# Side-chain replacements in a minibinder against a sigma-70 domain protein

The target was an RNA polymerase sigma-70 domain-containing protein from an Alphaproteobacteria bacterium, possibly a single domain of it: MSLLADERQNPEETFEDFNDKNIKKDFINKAIDTLNEREKTIIRLRKFREKSITLDELGQKLKISKERVRQIETKALEKLKKSLLDISQQNKEFFI

The starting design was an 86-residue minibinder: SQAKANRFIMLMAQFRGKAKKFYKDFSKEEKKLYDELMDLYVDFLMAGSDDEKMMKKMIDIIKKLKKAAKNEEMKKIAEKYLKKMQ

The predicted pose of the binder on its target:
């Protein structure tokens, strides 16, 4: 069953679909869904903006210390790393 | 290009799946190289552009890991995926 997109299908159409996908965006969106709301807020404002908010500014906004923001960000990034590796692993069989 | 990046991502995922079972038996050097590779892979996944420079750096780390590897099955895995990635 892992062979549905396999060589026997002569997968020219499937290969082109895979090559056109933005799988990084798909993986990122799925990984972000594993974060809690505070973690999402911190990650979006720190990592997914053209001009990143500083730790100090974000601490003032969230009414927590700069160090606490750093700790939450570090943990959220560790969660993202694990999620991205797991999600990419689950999709490793789509290559033609 | 996006097509090249997509292929590389799948090959890295396959490589990780085969290599990670050896991690507990890795030397300090092997663990350092593998951890560096996984960190760079995550950075690559989070990058907004298809960065051939990053892919080349990851390939170079896998070459170092192959050279450092003590387990013969691990060496063969690294060689197999280097051939596919290059």
């Amino acid at each position: 069953m892992s062979l549905l997109a396999d060589e026997r299908q002569n997968p020219e159409e499937t290969f082109e679909d895979f090559n056109d996908k933005n799988i990084k965006k798909d993986f990122i969106n799925k990984a972000i869904d594993t974060l809690n709301e505070r973690e999402k807020t911190i990650i979006r404002l720190r990592k997914f903006r053209e001009k990143s908010i500083t730790l100090d500014e974000l601490g003032q906004k969230l009414k927590i210390s700069k160090e606490r923001v750093r700790q939450i960000e570090t943990k959220a990034l560790e969660k993202l790393k694990k999620s991205l590796l797991d999600i990419s692993q689950q999709n490793k069989e789509f290559f033609i | 290009s996006q097509a090249k990046a997509n292929r590389f991502i799948m090959l890295m995922a396959q490589f990780r799946g085969k290599a990670k079972k050896f991690y507990k038996d890795f030397s300090k050097e092997e663990k350092k190289l593998y951890d560096e590779l996984m960190d760079l892979y995550v950075d690559f996944l989070m990058a907004g552009s298809d960065d051939e420079k990053m892919m080349k750096k990851m390939i170079d780390i896998i070459k170092k890991l192959k050279k450092a590897a003590k387990n013969e099955e691990m060496k063969k895995i690294a060689e197999k995926y280097l051939k596919k990635m290059q």

The site combined hydrophobic target residues, including I23, F27, L84, L85 and F94, with polar ones such as K24, K81, S88 and Q89. The binder engaged it mainly through its first two helices. Nothing was measured in the laboratory; every structure and outcome was a computed prediction. Each candidate was made from, and compared with, the best design so far, termed the incumbent.

## R16Q

Binder R16, in helix 1, lay against target L85 and hydrogen-bonded to Q89. When R16Q was modeled, the complex was stabilized, and this candidate became the incumbent. Glutamine kept the bond and packed against target Q89, while binder M38 picked up target L85 and binder I9 reached target F27. The shorter, neutral side chain may have let both helices settle more favorably.

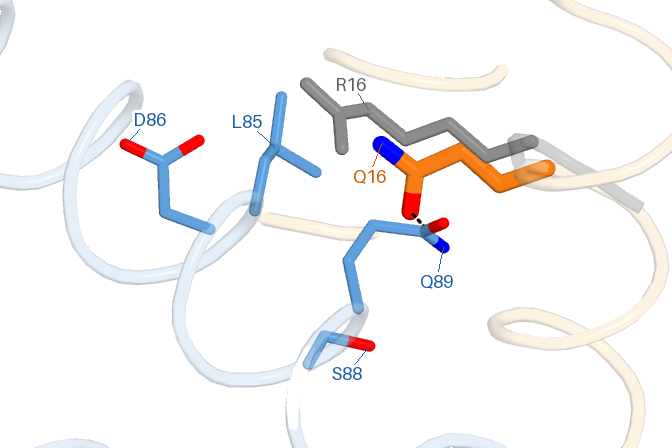
R16Q, with the old side chain in gray, the new one in orange, and target L85, D86, S88 and Q89 in blue. Each close-up shows one of several predicted models, with close polar atoms joined by dashes; the description keeps to bonds found in a majority of the models.

## I9M + F44W

Binder I9, in helix 1, touched target I23 and F27; F44, in helix 2, met target K24 through packing and a backbone hydrogen bond. I9M + F44W was predicted to hinder binding severely. Methionine added target K24 and F95, and tryptophan preserved the old contacts, but binder L45 lost target F27. Extra bulk at either position may have disturbed neighboring packing.

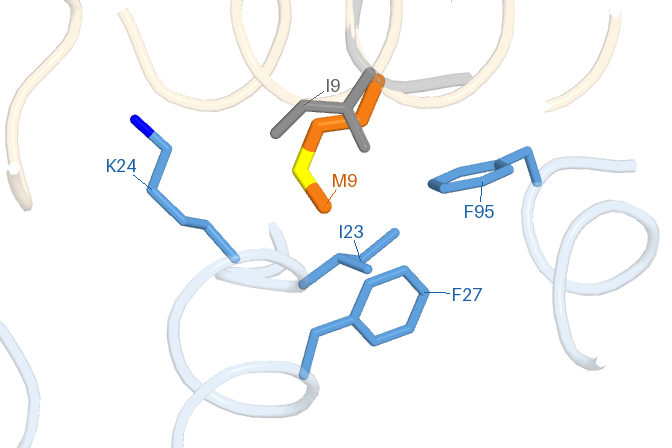
I9M beside target I23, K24, F27 and F95.

## Q16Y + G17R

In helix 1, Q16 bonded to target Q89, while G17 only grazed target Q89 and K92. The Q16Y + G17R variant was expected to bind about as well as the incumbent, which was retained. Tyrosine lay against target L85 and Q89 without the hydrogen bond, whereas arginine bonded to Q89 and reached target F95. Gains and losses plausibly canceled.

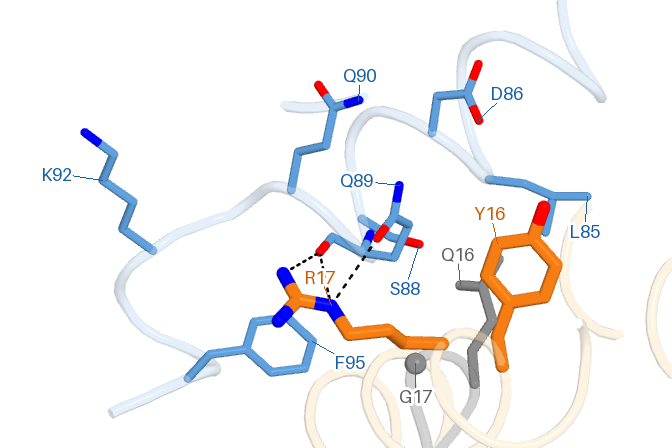
Q16Y + G17R near target L85, Q89, K92 and F95.

## D50K

The binder's loop residue D50 had no persistent target contact in the incumbent. When D50K was modeled, the complex was essentially unaffected, and the replacement was not kept. Lysine found no partner either, which probably explains why reversing the charge mattered little.

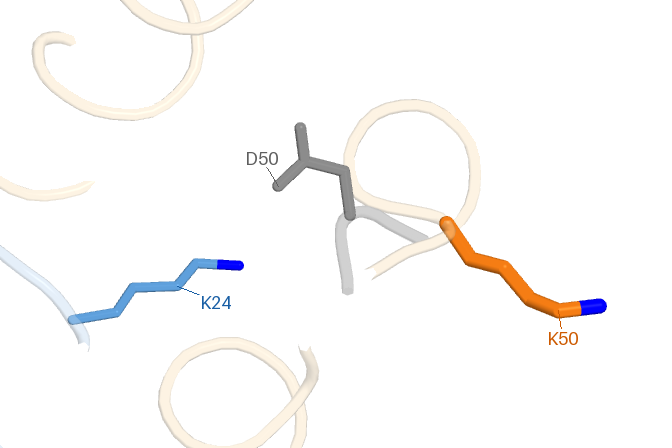
D50K near target K24.

## G48Q

G48, in the same binder loop, also lacked a lasting contact. G48Q was predicted to be binding-neutral and was set aside. Glutamine likewise did not engage the target, suggesting that this position offered room but little to gain.

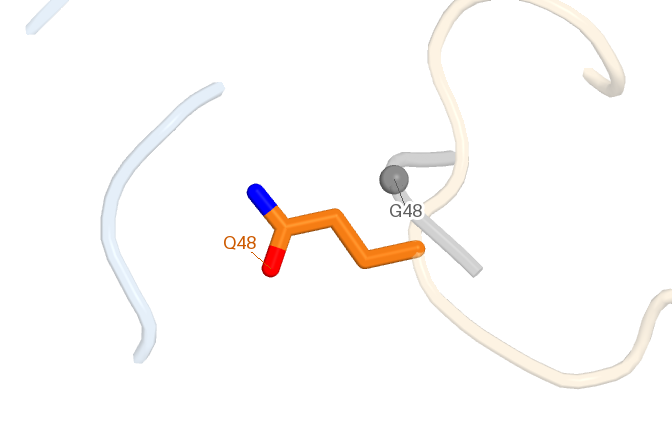
G48Q, with no target residue near enough to draw.

## I9L + V42I

Binder I9 rested on target I23 and F27, and V42, in helix 2, on target K81 and L85. The I9L + V42I variant was expected to bind far less avidly than the incumbent. Leucine shifted to target K24 and F95, while isoleucine exchanged target L85 for L84. Both replacements preserved hydrophobicity, so shape or size at one or both sites was the likelier problem.

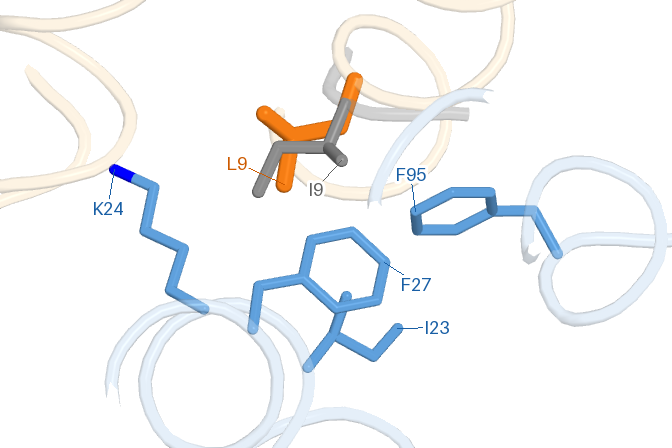
I9L among target I23, K24, F27 and F95.

## L45K + G48A

Binder L45, in helix 2, contacted target F27, whereas G48 had no regular partner. When L45K + G48A was modeled, the complex was greatly destabilized. No reliable binding arrangement emerged, so new contacts could not be assigned. Since position 48 had tolerated glutamine, the likelier cause was a charge introduced against a hydrophobic surface.

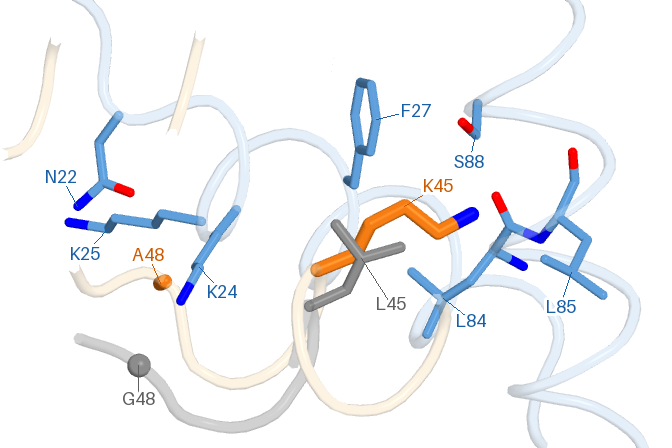
L45K + G48A overlaid on the incumbent's pose, near target K24, F27 and L84.

## I9G + L45I

Binder I9 and L45 both touched target F27, with I9 also meeting target I23. I9G + L45I was predicted to hinder binding greatly, and the binder could not be placed with confidence. Glycine removes a packing side chain and favors helices poorly, while isoleucine branches closer to the backbone than leucine. Either could have undermined the shared hydrophobic contact.

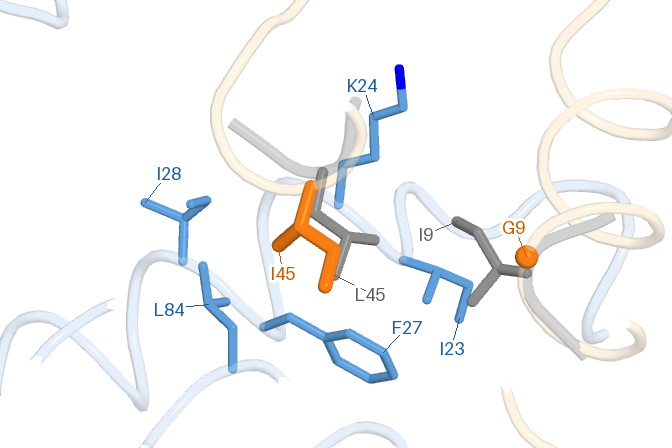
I9G + L45I overlaid on the incumbent's pose, with target I23, F27, I28 and L84.

## N6Y

Binder N6, in helix 1, hydrogen-bonded to the backbone of target N19 and K21 and touched I23. The N6Y variant was expected to bind less avidly than the incumbent. Tyrosine retained target I23 and added F95, but made neither bond. Aromatic packing apparently could not replace a small amide matched to the target backbone.

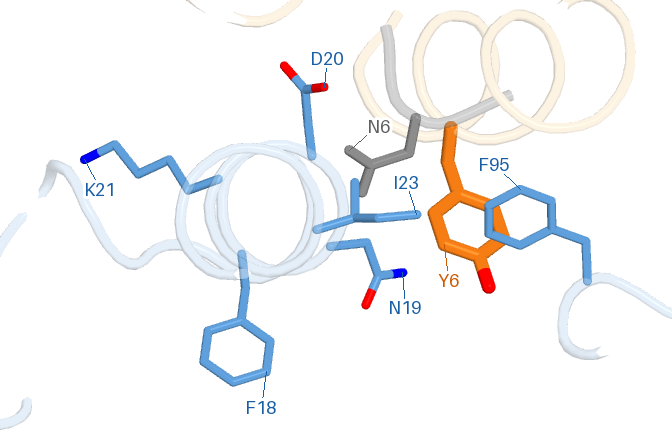
N6Y beside target N19, K21, I23 and F95.

## Q2K + A13E

In helix 1, Q2 bonded to the backbone of target K21 and touched N22; binder A13 sat against target S88 and K92, its backbone bonding to Q89. Modeling Q2K + A13E strongly destabilized the complex. Lysine touched only target D20, and glutamate bonded to target S88 and contacted F95. Both original hydrogen bonds vanished, and their loss, or crowding at position 13, may have been responsible.

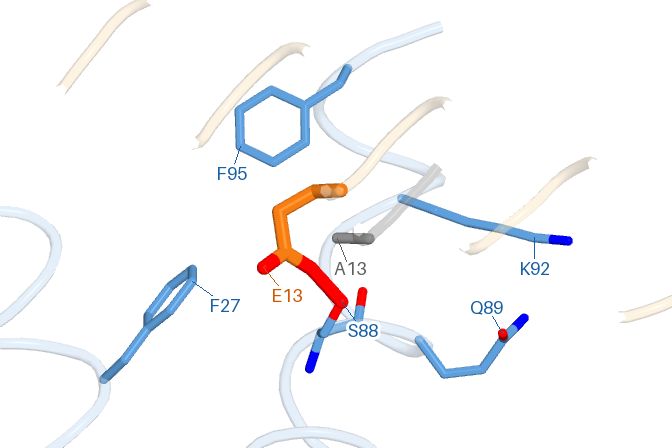
A13E among target F27, S88, Q89, K92 and F95.

## K20R + L45N

Binder K20, in helix 1, only brushed target Q89, while L45 lay on target F27. K20R + L45N was predicted to impair binding severely. Arginine packed against Q89, and asparagine met target L84 instead of F27. Losing leucine's hydrophobic surface seemed the more probable cause, although the pairing left this unresolved.

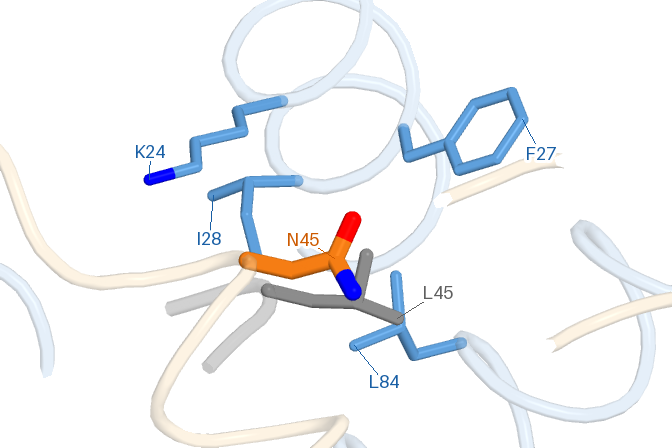
L45N near target K24, F27, I28 and L84.

## Q16T + S49Y

Binder Q16 bonded to target Q89, whereas the loop residue S49 made no sustained contact. The Q16T + S49Y variant was expected to bind less avidly than the incumbent. Threonine scarcely reached Q89, and tyrosine found no partner. Threonine was probably too short to preserve the hydrogen bond.

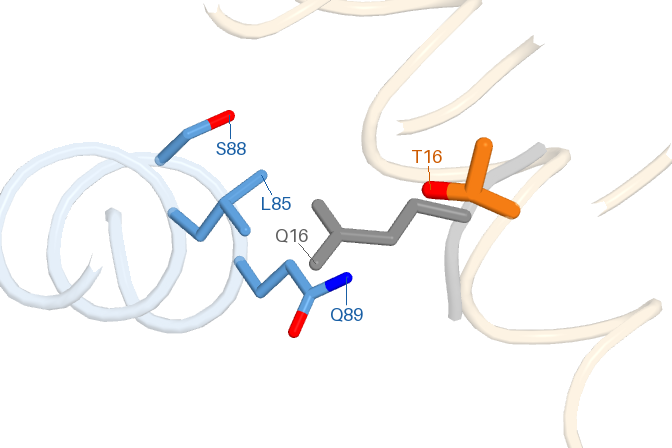
Q16T beside target L85, S88 and Q89.

## M38R + V42D

In helix 2, M38 and V42 both covered target L85, and V42 also touched target K81. When M38R + V42D was modeled, the complex was sharply destabilized, leaving no dependable pose. Two charged groups presumably suited the surface around L85 poorly, despite the nearby target lysine.

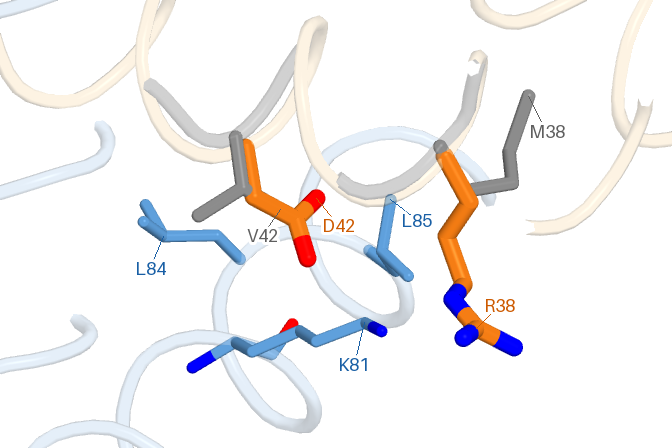
M38R + V42D overlaid on the incumbent's pose, with target K81, L84 and L85.

## N6D + R7F

Binder N6 bonded to the backbone of target N19 and K21; its neighbor R7 had no stable contact. N6D + R7F was predicted to hinder binding. Aspartate still touched target I23 but lost the bonds, and phenylalanine remained unengaged. Aspartate lacks asparagine's donor group, suggesting, as N6Y did, that hydrogen bonding mattered here.

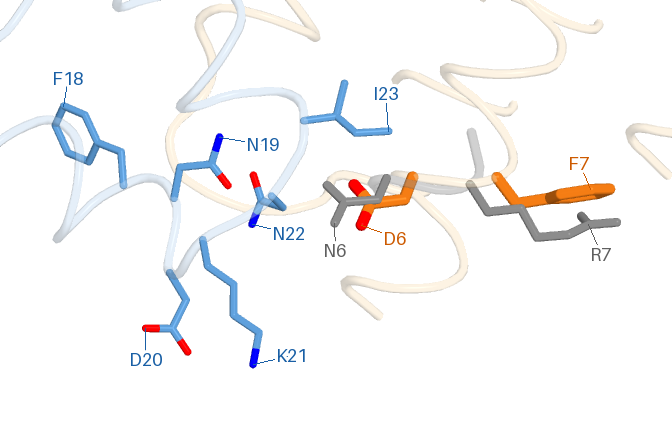
N6D + R7F near target F18, N19, K21 and I23.

## V42A + K70T

Binder V42 contacted target K81 and L85, while K70, in a binder loop, had no consistent target partner. The V42A + K70T variant was expected to bind more avidly than the incumbent, and replaced it. Alanine kept both contacts and threonine made none; elsewhere, binder A13 and Q14 traded contacts with target K92 for F94. A smaller residue at 42 may have allowed better seating, although neither replacement was tested alone.

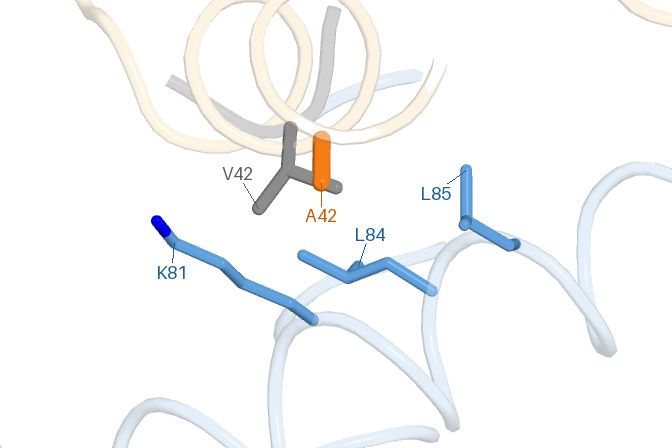
V42A beside target K81, L84 and L85.

## L45R

In the new incumbent, L45 lay against target F27 and L84. When L45R was modeled, the complex was greatly destabilized, and no trustworthy pose remained. This single replacement isolated position 45, supporting the inference that a long, charged side chain did not fit this hydrophobic patch.

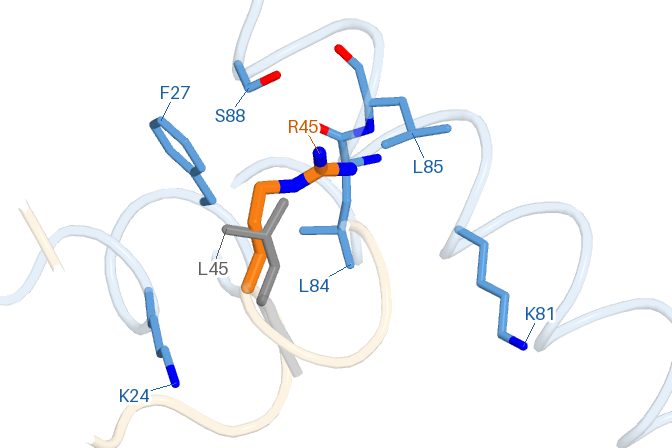
L45R overlaid on the incumbent's pose, near target K24, F27, L84 and L85.

## R16Q + V42A + K70T

The best design overall carried these three replacements: SQAKANRFIMLMAQFQGKAKKFYKDFSKEEKKLYDELMDLYADFLMAGSDDEKMMKKMIDIIKKLKKAATNEEMKKIAEKYLKKMQ

Its interface was predicted with confidence, and it ranked far above the starting design.

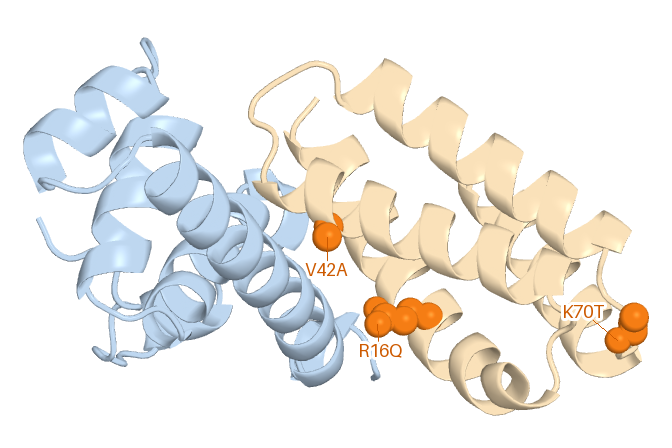
The final complex, with the target in pale blue, the binder in pale orange, and the R16Q, V42A and K70T side chains as orange spheres.

## What the predictions favored

Along binder helix 1, the predictions favored asparagine at 6, bonding to the target backbone, and glutamine at 16, reaching target Q89. Binder Q2 supplied further backbone bonds, while I9 and the small A13 packed against target F94. Along helix 2, they favored leucine at 45 against target F27 and L84 and, less certainly, alanine at 42. Binder Y41 and M46 extended this packing, and D39, D43 and the third helix's D51 formed salt bridges with target K81 or K24.

Single replacements at binder loop positions 48 and 50 offered no gain. The changes to avoid were removing the amide at 6, placing polar or charged groups at 45 and probably 38 or 42, and reshaping I9 or enlarging A13, though those last two were tested only in pairs. Overall, the predictions favored closely fitted hydrophobic side chains bordered by well-placed polar ones.